User: A phenylalanine sits in a surface loop of a G-D-S-L family lipolytic protein from Actinomycetes, with an aspartate and a histidine close by. I have a nanobody directed at that site.

Target: MGAPHLGGEKHPGGRCSSRSAPRWSPTHASHASQPYQRRRDCSSIAHDYAENMPAVARRQSDLRVCFFGDSFTVGVGDPSGVGWVGRVAAAARAHGHDLTAYNLGVRRDTSLDLSSRWLGEARGRLKDGDLFAVVFAFGINDVDVQLGLRRVPRDRSLSLLADMLAGARAVRWPALVIGPPSVLDRETSERAADLAAGMEQVCTSRGVPFVDVTAKLGADPIWRQEVAAGDAFHPSTRGYAQLATLIAPPILQWLTELLRGRRNVMCPGD

Starting nanobody: QVQLVETGGGLVQPGGSLRLSCTASGFLLSEHTTTWYRQAPGKQRELVAVILSDGSFTNYTDSVRGRFTISRDNTKNMVYLQMNSLKPEDTAVYYCNVRDSDSWGQGTQVTVSS

Computed backbone of the complex, before any changes:
Amino acid sequence: MGAPHLGGEKHPGGRCSSRSAPRWSPTHASHASQPYQRRRDCSSIAHDYAENMPAVARRQSDLRVCFFGDSFTVGVGDPSGVGWVGRVAAAARAHGHDLTAYNLGVRRDTSLDLSSRWLGEARGRLKDGDLFAVVFAFGINDVDVQLGLRRVPRDRSLSLLADMLAGARAVRWPALVIGPPSVLDRETSERAADLAAGMEQVCTSRGVPFVDVTAKLGADPIWRQEVAAGDAFHPSTRGYAQLATLIAPPILQWLTELLRGRRNVMCPGD
Amino acid sequence: QVQLVETGGGLVQPGGSLRLSCTASGFLLSEHTTTWYRQAPGKQRELVAVILSDGSFTNYTDSVRGRFTISRDNTKNMVYLQMNSLKPEDTAVYYCNVRDSDSWGQGTQVTVSS
């Protein structure tokens, strides 16, 4: 009666909780006063089929993340096609995470566009794995001006962000938000920085990690040079690598914390 | 709802000149970075030139640098591409675009015949 038993490694140390009780033993029941909030990962006990090894090999959690965004999330301008999402995913795998990264960038998307599509697209992808999360990266298109008006007014961009974060919480998918980049046009970049400050406040007040890249990209000579060499908006290979160096460390820390929190209390209810 | 109109193309001999114009309806070009692209038969559309909304920065693809000049007249809501020393490899349909817009005009044909 158990799961498939191919003799692989399960958890290290069925020692403590398993020694005196079955492996599905009361660890979950003895946490009854904290029903869903703290679960010992007795599935990490799970069961290790790598027999007789000096170091216990463990099954990694199957982590699936949707990356929602615009042309920068797509990686427009990167001839390699990797963009920052691919570089971050590679860094996560090199760090030991079993990550499936879904790149769901759409050219020219605003917060309004993301709000209309993200949940349905995520539901089709965030399934049949162990842990699911979402990343939202937007804002540079929101601040675009047409006939004196922004494509999305500032307060609406912020309320749409809040709605997406509430939606992610409702389905128990942890979220992380990345602010807009910097582009060559100064006024556009100033509006992006102002929006990023508001986005940070929305995220911070809700306990959601926010990665602010606007000012650092605006000061990055590689980013600036490649944006200027192209269409004044998108970088090329080295610029996307610079963006990835800003995004990867906080994402890696976030993923590690999600996996650690899964053992204790994962996405506590409201 | 962006509509872009390119004009000024035509047939010229090598070494000749043309001036292309870009106008728009539904928005002001002075609010946007404007790009010129071109598409030769059998090739993908390629970037030719870029100008920031206030004209403070311009850039060009290497094959046209020194021969083509992008400019703008915000009082007329116009962006221009002055093409000098034209070569047969400049033969293409030329399009203007605002940033990464998915709205394209019909373009204007430039033909440089030897």
């Amino acid at each position: 009666m158990g799961a498939p038993h191919l003799g692989g490694e399960k958890h290290p140390g069925g020692r403590c909780s398993s020694r005196s009780a079955p492996r599905w033993s009361p660890t979950h029941a003895s946490h009854a006063s904290q029903p869903y909030q703290r679960r010992r990962d007795c599935s990490s006990i799970a069961h290790d089929y790598a027999e007789n090894m000096p170091a216990v090999a463990r099954r990694q959690s199957d982590l699936r993340v949707c990356f929602f965004g615009d042309s920068f999330t797509v990686g427009v301008g990167d001839p390699s096609g990797v963009g920052w999402v691919g570089r971050v995913a590679a860094a996560a795998r090199a760090h030991g995470h079993d990550l499936t990264a879904y790149n769901l960038g759409v050219r020219r998307d605003t917060s309004l566009d993301l709000s209309s599509r993200w949940l349905g697209e995520a539901r089709g992808r965030l399934k049949d794995g162990d842990l699911f999360a979402v990343v939202f990266a937007f804002g540079i298109n929101d601040v675009d001006v047409q006939l004196g008006l922004r494509r999305v007014p500032r307060d609406r961009s912020l309320s749409l962000l809040a709605d997406m974060l509430a939606g992610a919480r409702a389905v128990r998918w942890p979220a992380l938000v990345i602010g807009p980049p910097s582009v060559l046009d100064r006024e556009t970049s100033e509006r992006a920085a102002d929006l990023a400050a508001g986005m940070e406040q929305v995220c911070t007040s809700r306990g959601v990690p926010f990665v602010d890249v606007t000012a650092k990209l605006g000061a990055d000579p590689i980013w600036r040079q490649e944006v200027a060499a192209g269409d004044a908006f998108h970088p090329s290979t080295r610029g996307y690598a610079q963006l990835a160096t800003l995004i990867a460390p906080p994402i890696l820390q976030w993923l590690t914390e999600l996996l650690r929190g899964r053992r204790n209390v994962m996405c506590p209810g409201d | 709802q962006v509509q872009l109109v390119e004009t000024g193309g035509g047939l010229v001999q090598p070494g000749g000149s043309l001036r292309l114009s870009c106008t728009a309806s539904g928005f002001l070009l002075s609010e946007h970075t404007t790009t010129w692209y071109r598409q030769a038969p059998g090739k993908q559309r390629e970037l030719v030139a870029v100008i920031l909304s206030d004209g403070s920065f311009t850039n060009y693809t290497d094959s046209v640098r020194g021969r083509f000049t992008i400019s703008r007249d915000n009082t007329k809501n116009m962006v221009y591409l002055q093409m000098n020393s034209l070569k047969p490899e400049d033969t293409a349909v030329y399009y203007c675009n605002v940033r990464d817009s998915d709205s394209w005009g019909q373009g204007t044909q430039v033909t440089v015949s030897s």

Advisor: That is the target's Phe233, in a site made mostly of loops. All structures and binding effects here are predictions from modelled interfaces, not measurements. Numbering is sequential along each chain, and mutations are always in the nanobody.

User: What does N59V/R99Q do?

Advisor: It comes out far behind in the prediction, with no reliable pose. In the parent sequence, Asn59 of CDR2 hydrogen-bonds to the target's Ala228 backbone. Arg99 of CDR3, though near the target's like-charged Arg108, lies against Phe233 and forms a salt bridge with Asp144. Valine cannot make that hydrogen bond, nor glutamine the salt bridge, so either could be responsible.

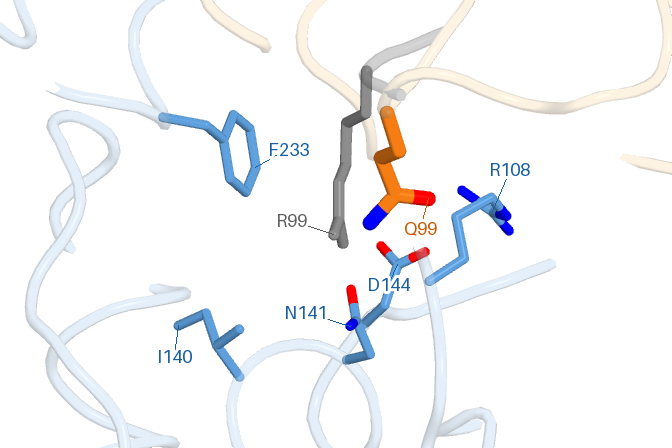
R99Q laid onto the earlier pose near Arg108, Asp144 and Phe233, with the old side chain gray, the new orange and target residues blue. Dashes in these pictures mark polar contacts in a single prediction; only those that persist from model to model count as bonds in the text.

User: And G26A/F27L, in CDR1?

Advisor: This variant comes out ahead and becomes the parent sequence. Ala26, like the glycine, only grazes the target's Leu147. Phe27 rested against Leu147, whereas Leu27 just brushes it and Gln146. The nanobody's His32 also loses its hydrogen bond to Asp144, so the contacts don't explain the gain.

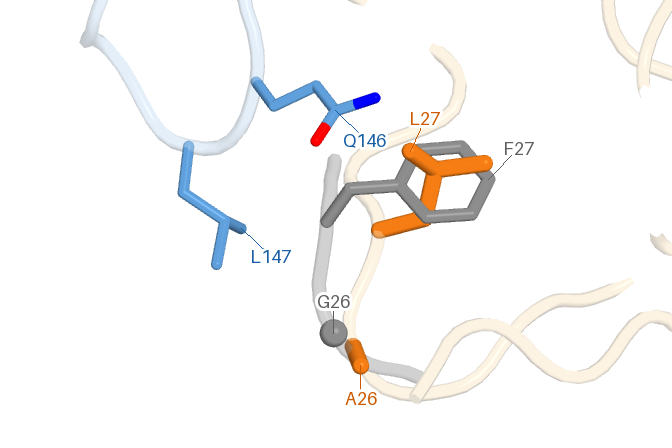
G26A/F27L beside the target's Gln146 and Leu147.

User: How about T34V/R99N?

Advisor: The prediction puts it far behind, and its placement is uncertain. Thr34 in CDR1 has no consistent target contact, while Arg99 engages the target's Asn141, Asp144 and Phe233. Short, neutral asparagine is the likelier culprit, though valine could disturb the nanobody itself.

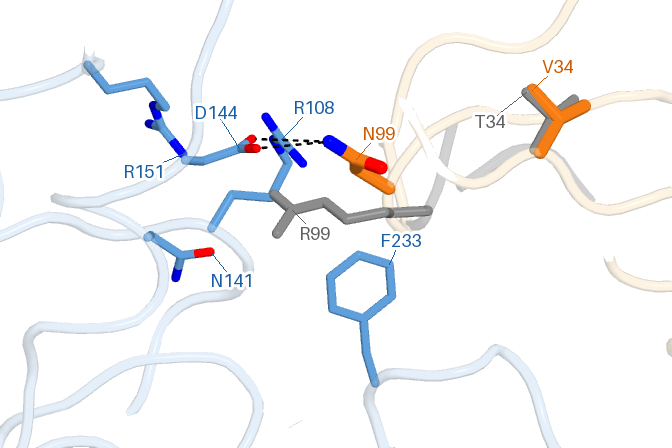
T34V/R99N with target residues including Asn141, Asp144 and Phe233.

User: What happens with D100P, in CDR3?

Advisor: It comes out ahead and is carried forward. Asp100 lay against the target's His234 and formed a salt bridge with Arg107; Pro100 instead nestles against Asp144 and Phe233. His32 regains its bond to Asp144, and Arg99 switches its salt bridge from Asp144 to Asp231, now sitting near Arg107. Proline's rigid, nonpolar ring may suit the aromatic Phe233 and steady the loop.

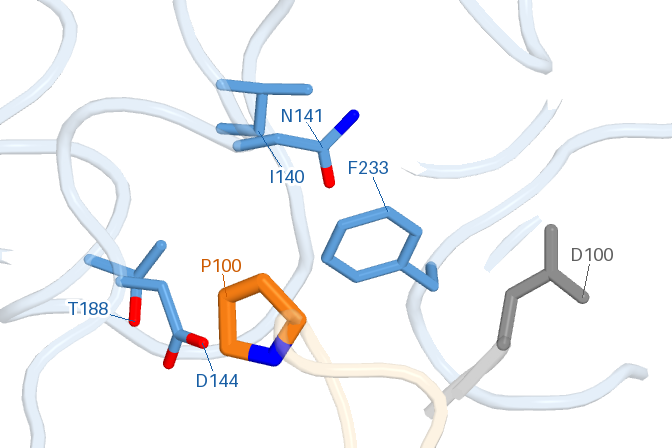
D100P near Asp144 and Phe233, with the old binder laid onto the new pose.

User: What about N59Q/R99T?

Advisor: That pair lands far behind in the prediction. The longer Gln59 only skims the target's Ala228, losing the backbone hydrogen bond. Thr99 still meets Phe233 but has no charge to pair with Asp231. Either loss could matter.

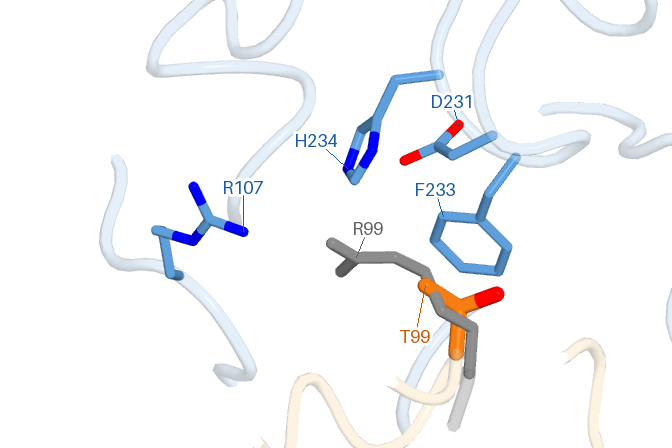
R99T with the target's Arg107, Asp231, Phe233 and His234.

User: And L52T, in CDR2?

Advisor: It comes out far behind. Leu52 covers the target's Leu184 and Asp185, while the smaller threonine reaches only Leu184. The nanobody gains a hydrogen bond from its Ser53 backbone to Asp185 and a salt bridge from Asp54 to Arg186, but these apparently cannot replace leucine's nonpolar coverage.

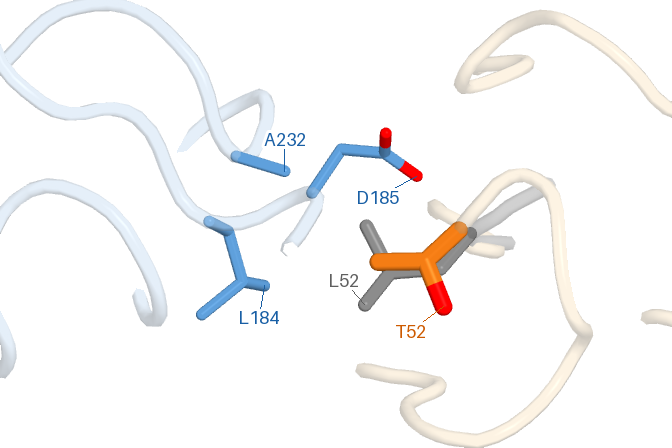
L52T beside the target's Leu184, Asp185 and Ala232.

User: How does L28Y/S101T fare?

Advisor: Ahead in the prediction, so it is the new parent sequence. In CDR1, Tyr28 rests on the target's Leu147, as leucine did. In CDR3, Thr101 keeps serine's backbone hydrogen bonds to Arg108 and Asp144 and adds a side-chain bond to Asp144. The nanobody's His32 now presses on Val145 and its Thr35 on Asp231, while its Glu31 lets go of Leu147. The added bond plausibly helps, but neither mutation can be credited alone.

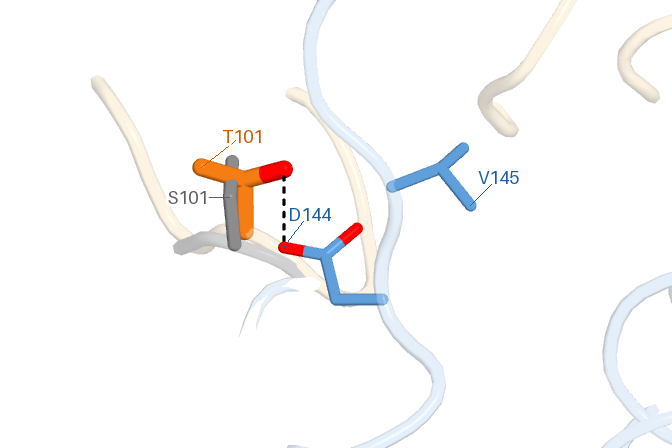
S101T beside the target's Asp144 and Val145.

User: Then Y28E?

Advisor: The variant falls far behind in the prediction. Glutamate hardly reaches the target's Leu147, and new contact between the nanobody's Val50 and Asp231 does not compensate. A charged side chain is probably a poor cover for that leucine.

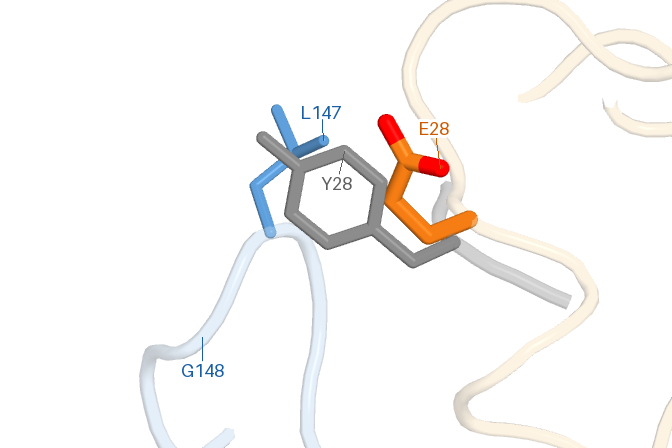
Y28E near the target's Leu147 and Gly148.

User: What does R99N/D102E do to CDR3?

Advisor: It leaves the design far behind in the prediction. Glu102 preserves the salt bridge to the target's Arg107 and the contact with Arg108. Asn99 stays on Phe233 but trades the Asp231 salt bridge for a hydrogen bond to that residue's backbone. Glu31 recovers Leu147, while the nanobody's Val2, His32 and Thr101 lose contacts. Losing arginine is the likelier cause, though it is not isolated.

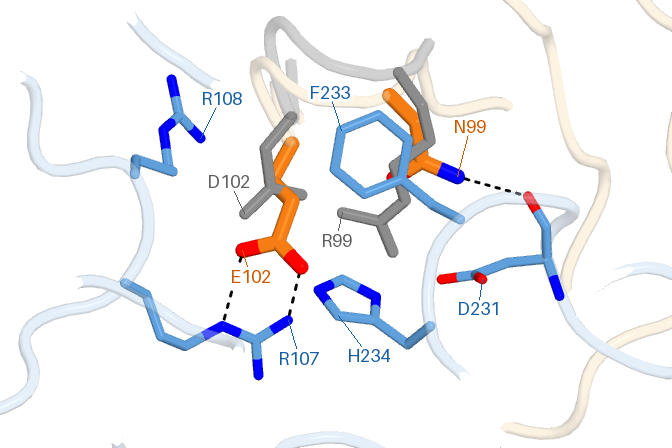
R99N/D102E with target residues including Arg107, Arg108, Asp231 and Phe233.

User: And L27V/S53N?

Advisor: This comes out far behind too. Val27 grazes the target's Leu147 and Asn53 hydrogen-bonds to Asp185, much like their predecessors. Elsewhere, Glu31 regains Leu147 and the Arg99 backbone bonds to Arg108, but Val2 leaves Gln146, and His32 loses its Asp144 bond and its packing against Val145. A shift in CDR1 may be the cost; the mutated residues' own contacts don't explain it.

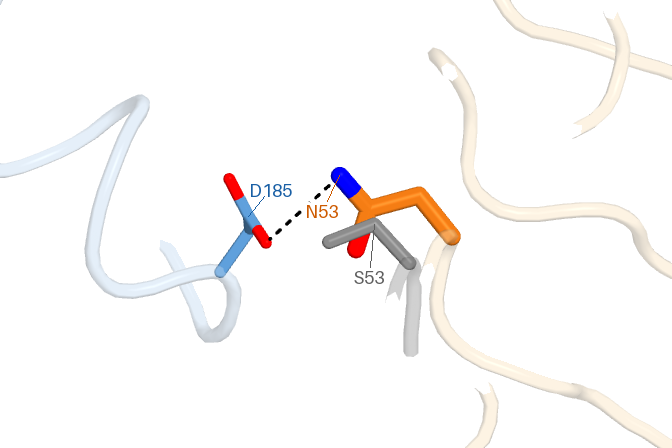
S53N beside the target's Asp185.

User: What about L52R/F57Y, both in CDR2?

Advisor: The prediction places it far behind, without a dependable pose. Leu52 and Phe57 share the target's Leu184, and Phe57 also meets Ala228. Adding a charge and a hydroxyl may spoil this largely nonpolar patch.

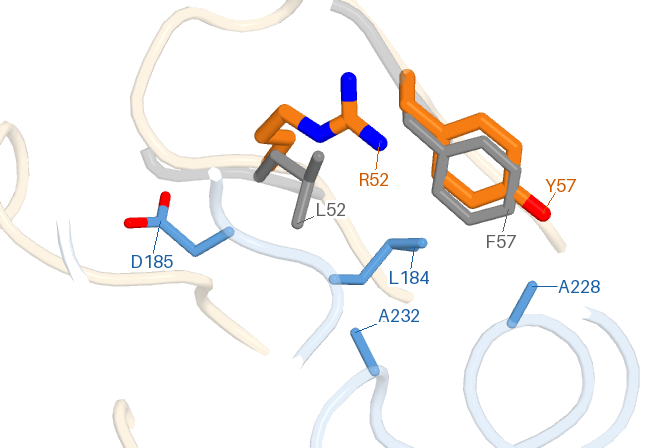
L52R/F57Y laid onto the earlier pose near Leu184, Asp185, Ala228 and Ala232.

User: How about Y28F?

Advisor: It comes out about level, and Tyr28 stays. Phenylalanine lies on the target's Leu147 just as tyrosine does, suggesting that the hydroxyl adds little.

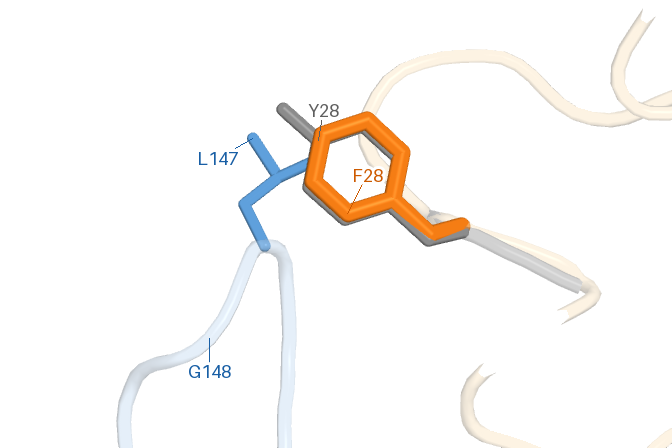
Y28F near the target's Leu147 and Gly148.

User: And V50R?

Advisor: Far behind in the prediction, with no trustworthy pose. Val50 in CDR2 sits in light contact with the target's Gly230, Asp231 and Ala232. Despite the nearby negative charge, there may be no room for arginine.

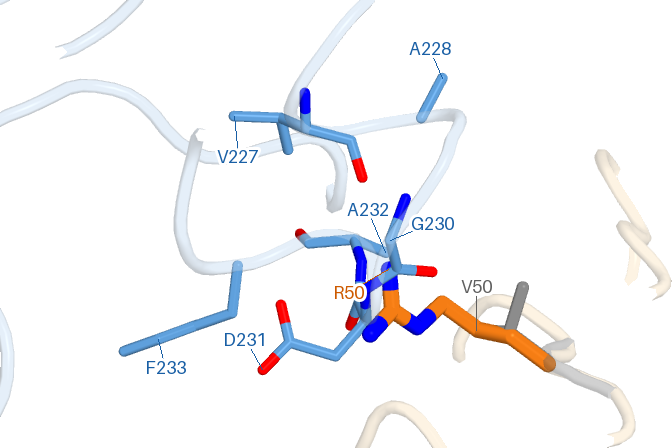
V50R laid onto the earlier pose beside target residues including Gly230, Asp231 and Ala232.

User: What happens with T35V/F57V?

Advisor: It comes out far behind, and its position on the target is unclear. Valine removes the hydroxyl of Thr35, which lies against the target's Asp231, and replaces the Phe57 ring that spans Leu184 and Ala228. The lost ring is a plausible cause, but both may contribute.

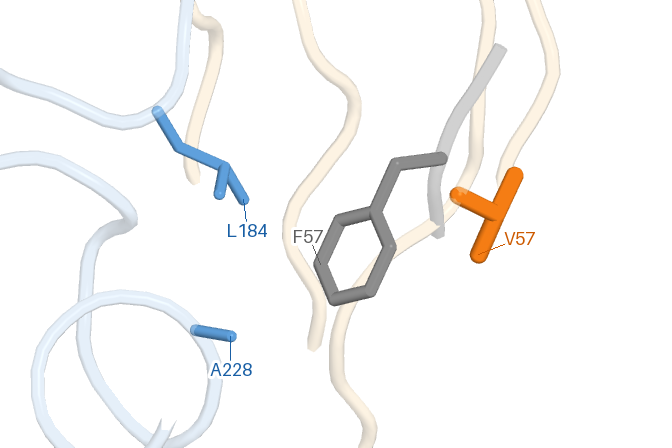
F57V laid onto the earlier pose near Leu184 and Ala228.

User: And A26E/S53D?

Advisor: The pair ends up far behind in the prediction, again without a reliable pose. In the parent sequence, Ala26 bonds through its backbone to the target's Gln146, and Ser53 bonds to Asp185. Aspartate at 53 would likely repel Asp185, although Glu26 may also play a part.

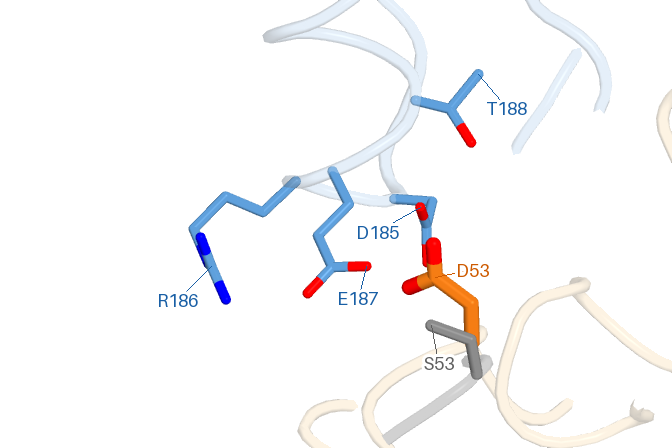
S53D laid onto the earlier pose near Asp185, Arg186, Glu187 and Thr188.

User: Which design is best overall, and what does this target want?

Advisor: The best carries G26A/F27L/L28Y/D100P/S101T. It comes out far ahead of the start, with a confidently predicted interface.

Final nanobody: QVQLVETGGGLVQPGGSLRLSCTASALYLSEHTTTWYRQAPGKQRELVAVILSDGSFTNYTDSVRGRFTISRDNTKNMVYLQMNSLKPEDTAVYYCNVRPTDSWGQGTQVTVSS

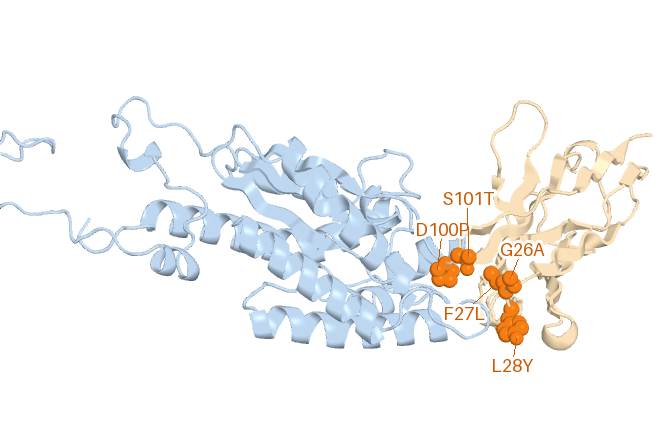
The whole final complex, target pale blue and nanobody pale orange, with side chains that differ from the start as orange spheres.

In CDR3, the predictions favor Arg99 against the target's Asp231 and Phe233, proline at 100 against Phe233 and Asp144, a hydroxyl at 101 for Asp144, and an acid at 102 for Arg107. Every variant lacking Arg99 falls far behind, though each carries a second mutation.

In CDR1, they favor tyrosine or phenylalanine at 28 over the target's Leu147, with His32 bonding to Asp144 and Val145. In CDR2, they favor nonpolar Leu52 and Phe57 around Leu184, with the small polar Ser53 and Asn59 bonding to Asp185 and the Ala228 backbone.

The clearest things to avoid are glutamate at 28, arginine at 50 and threonine at 52. Paired mutations also caution against an acid facing Asp185, a smaller side chain at 57 and a neutral one at 99.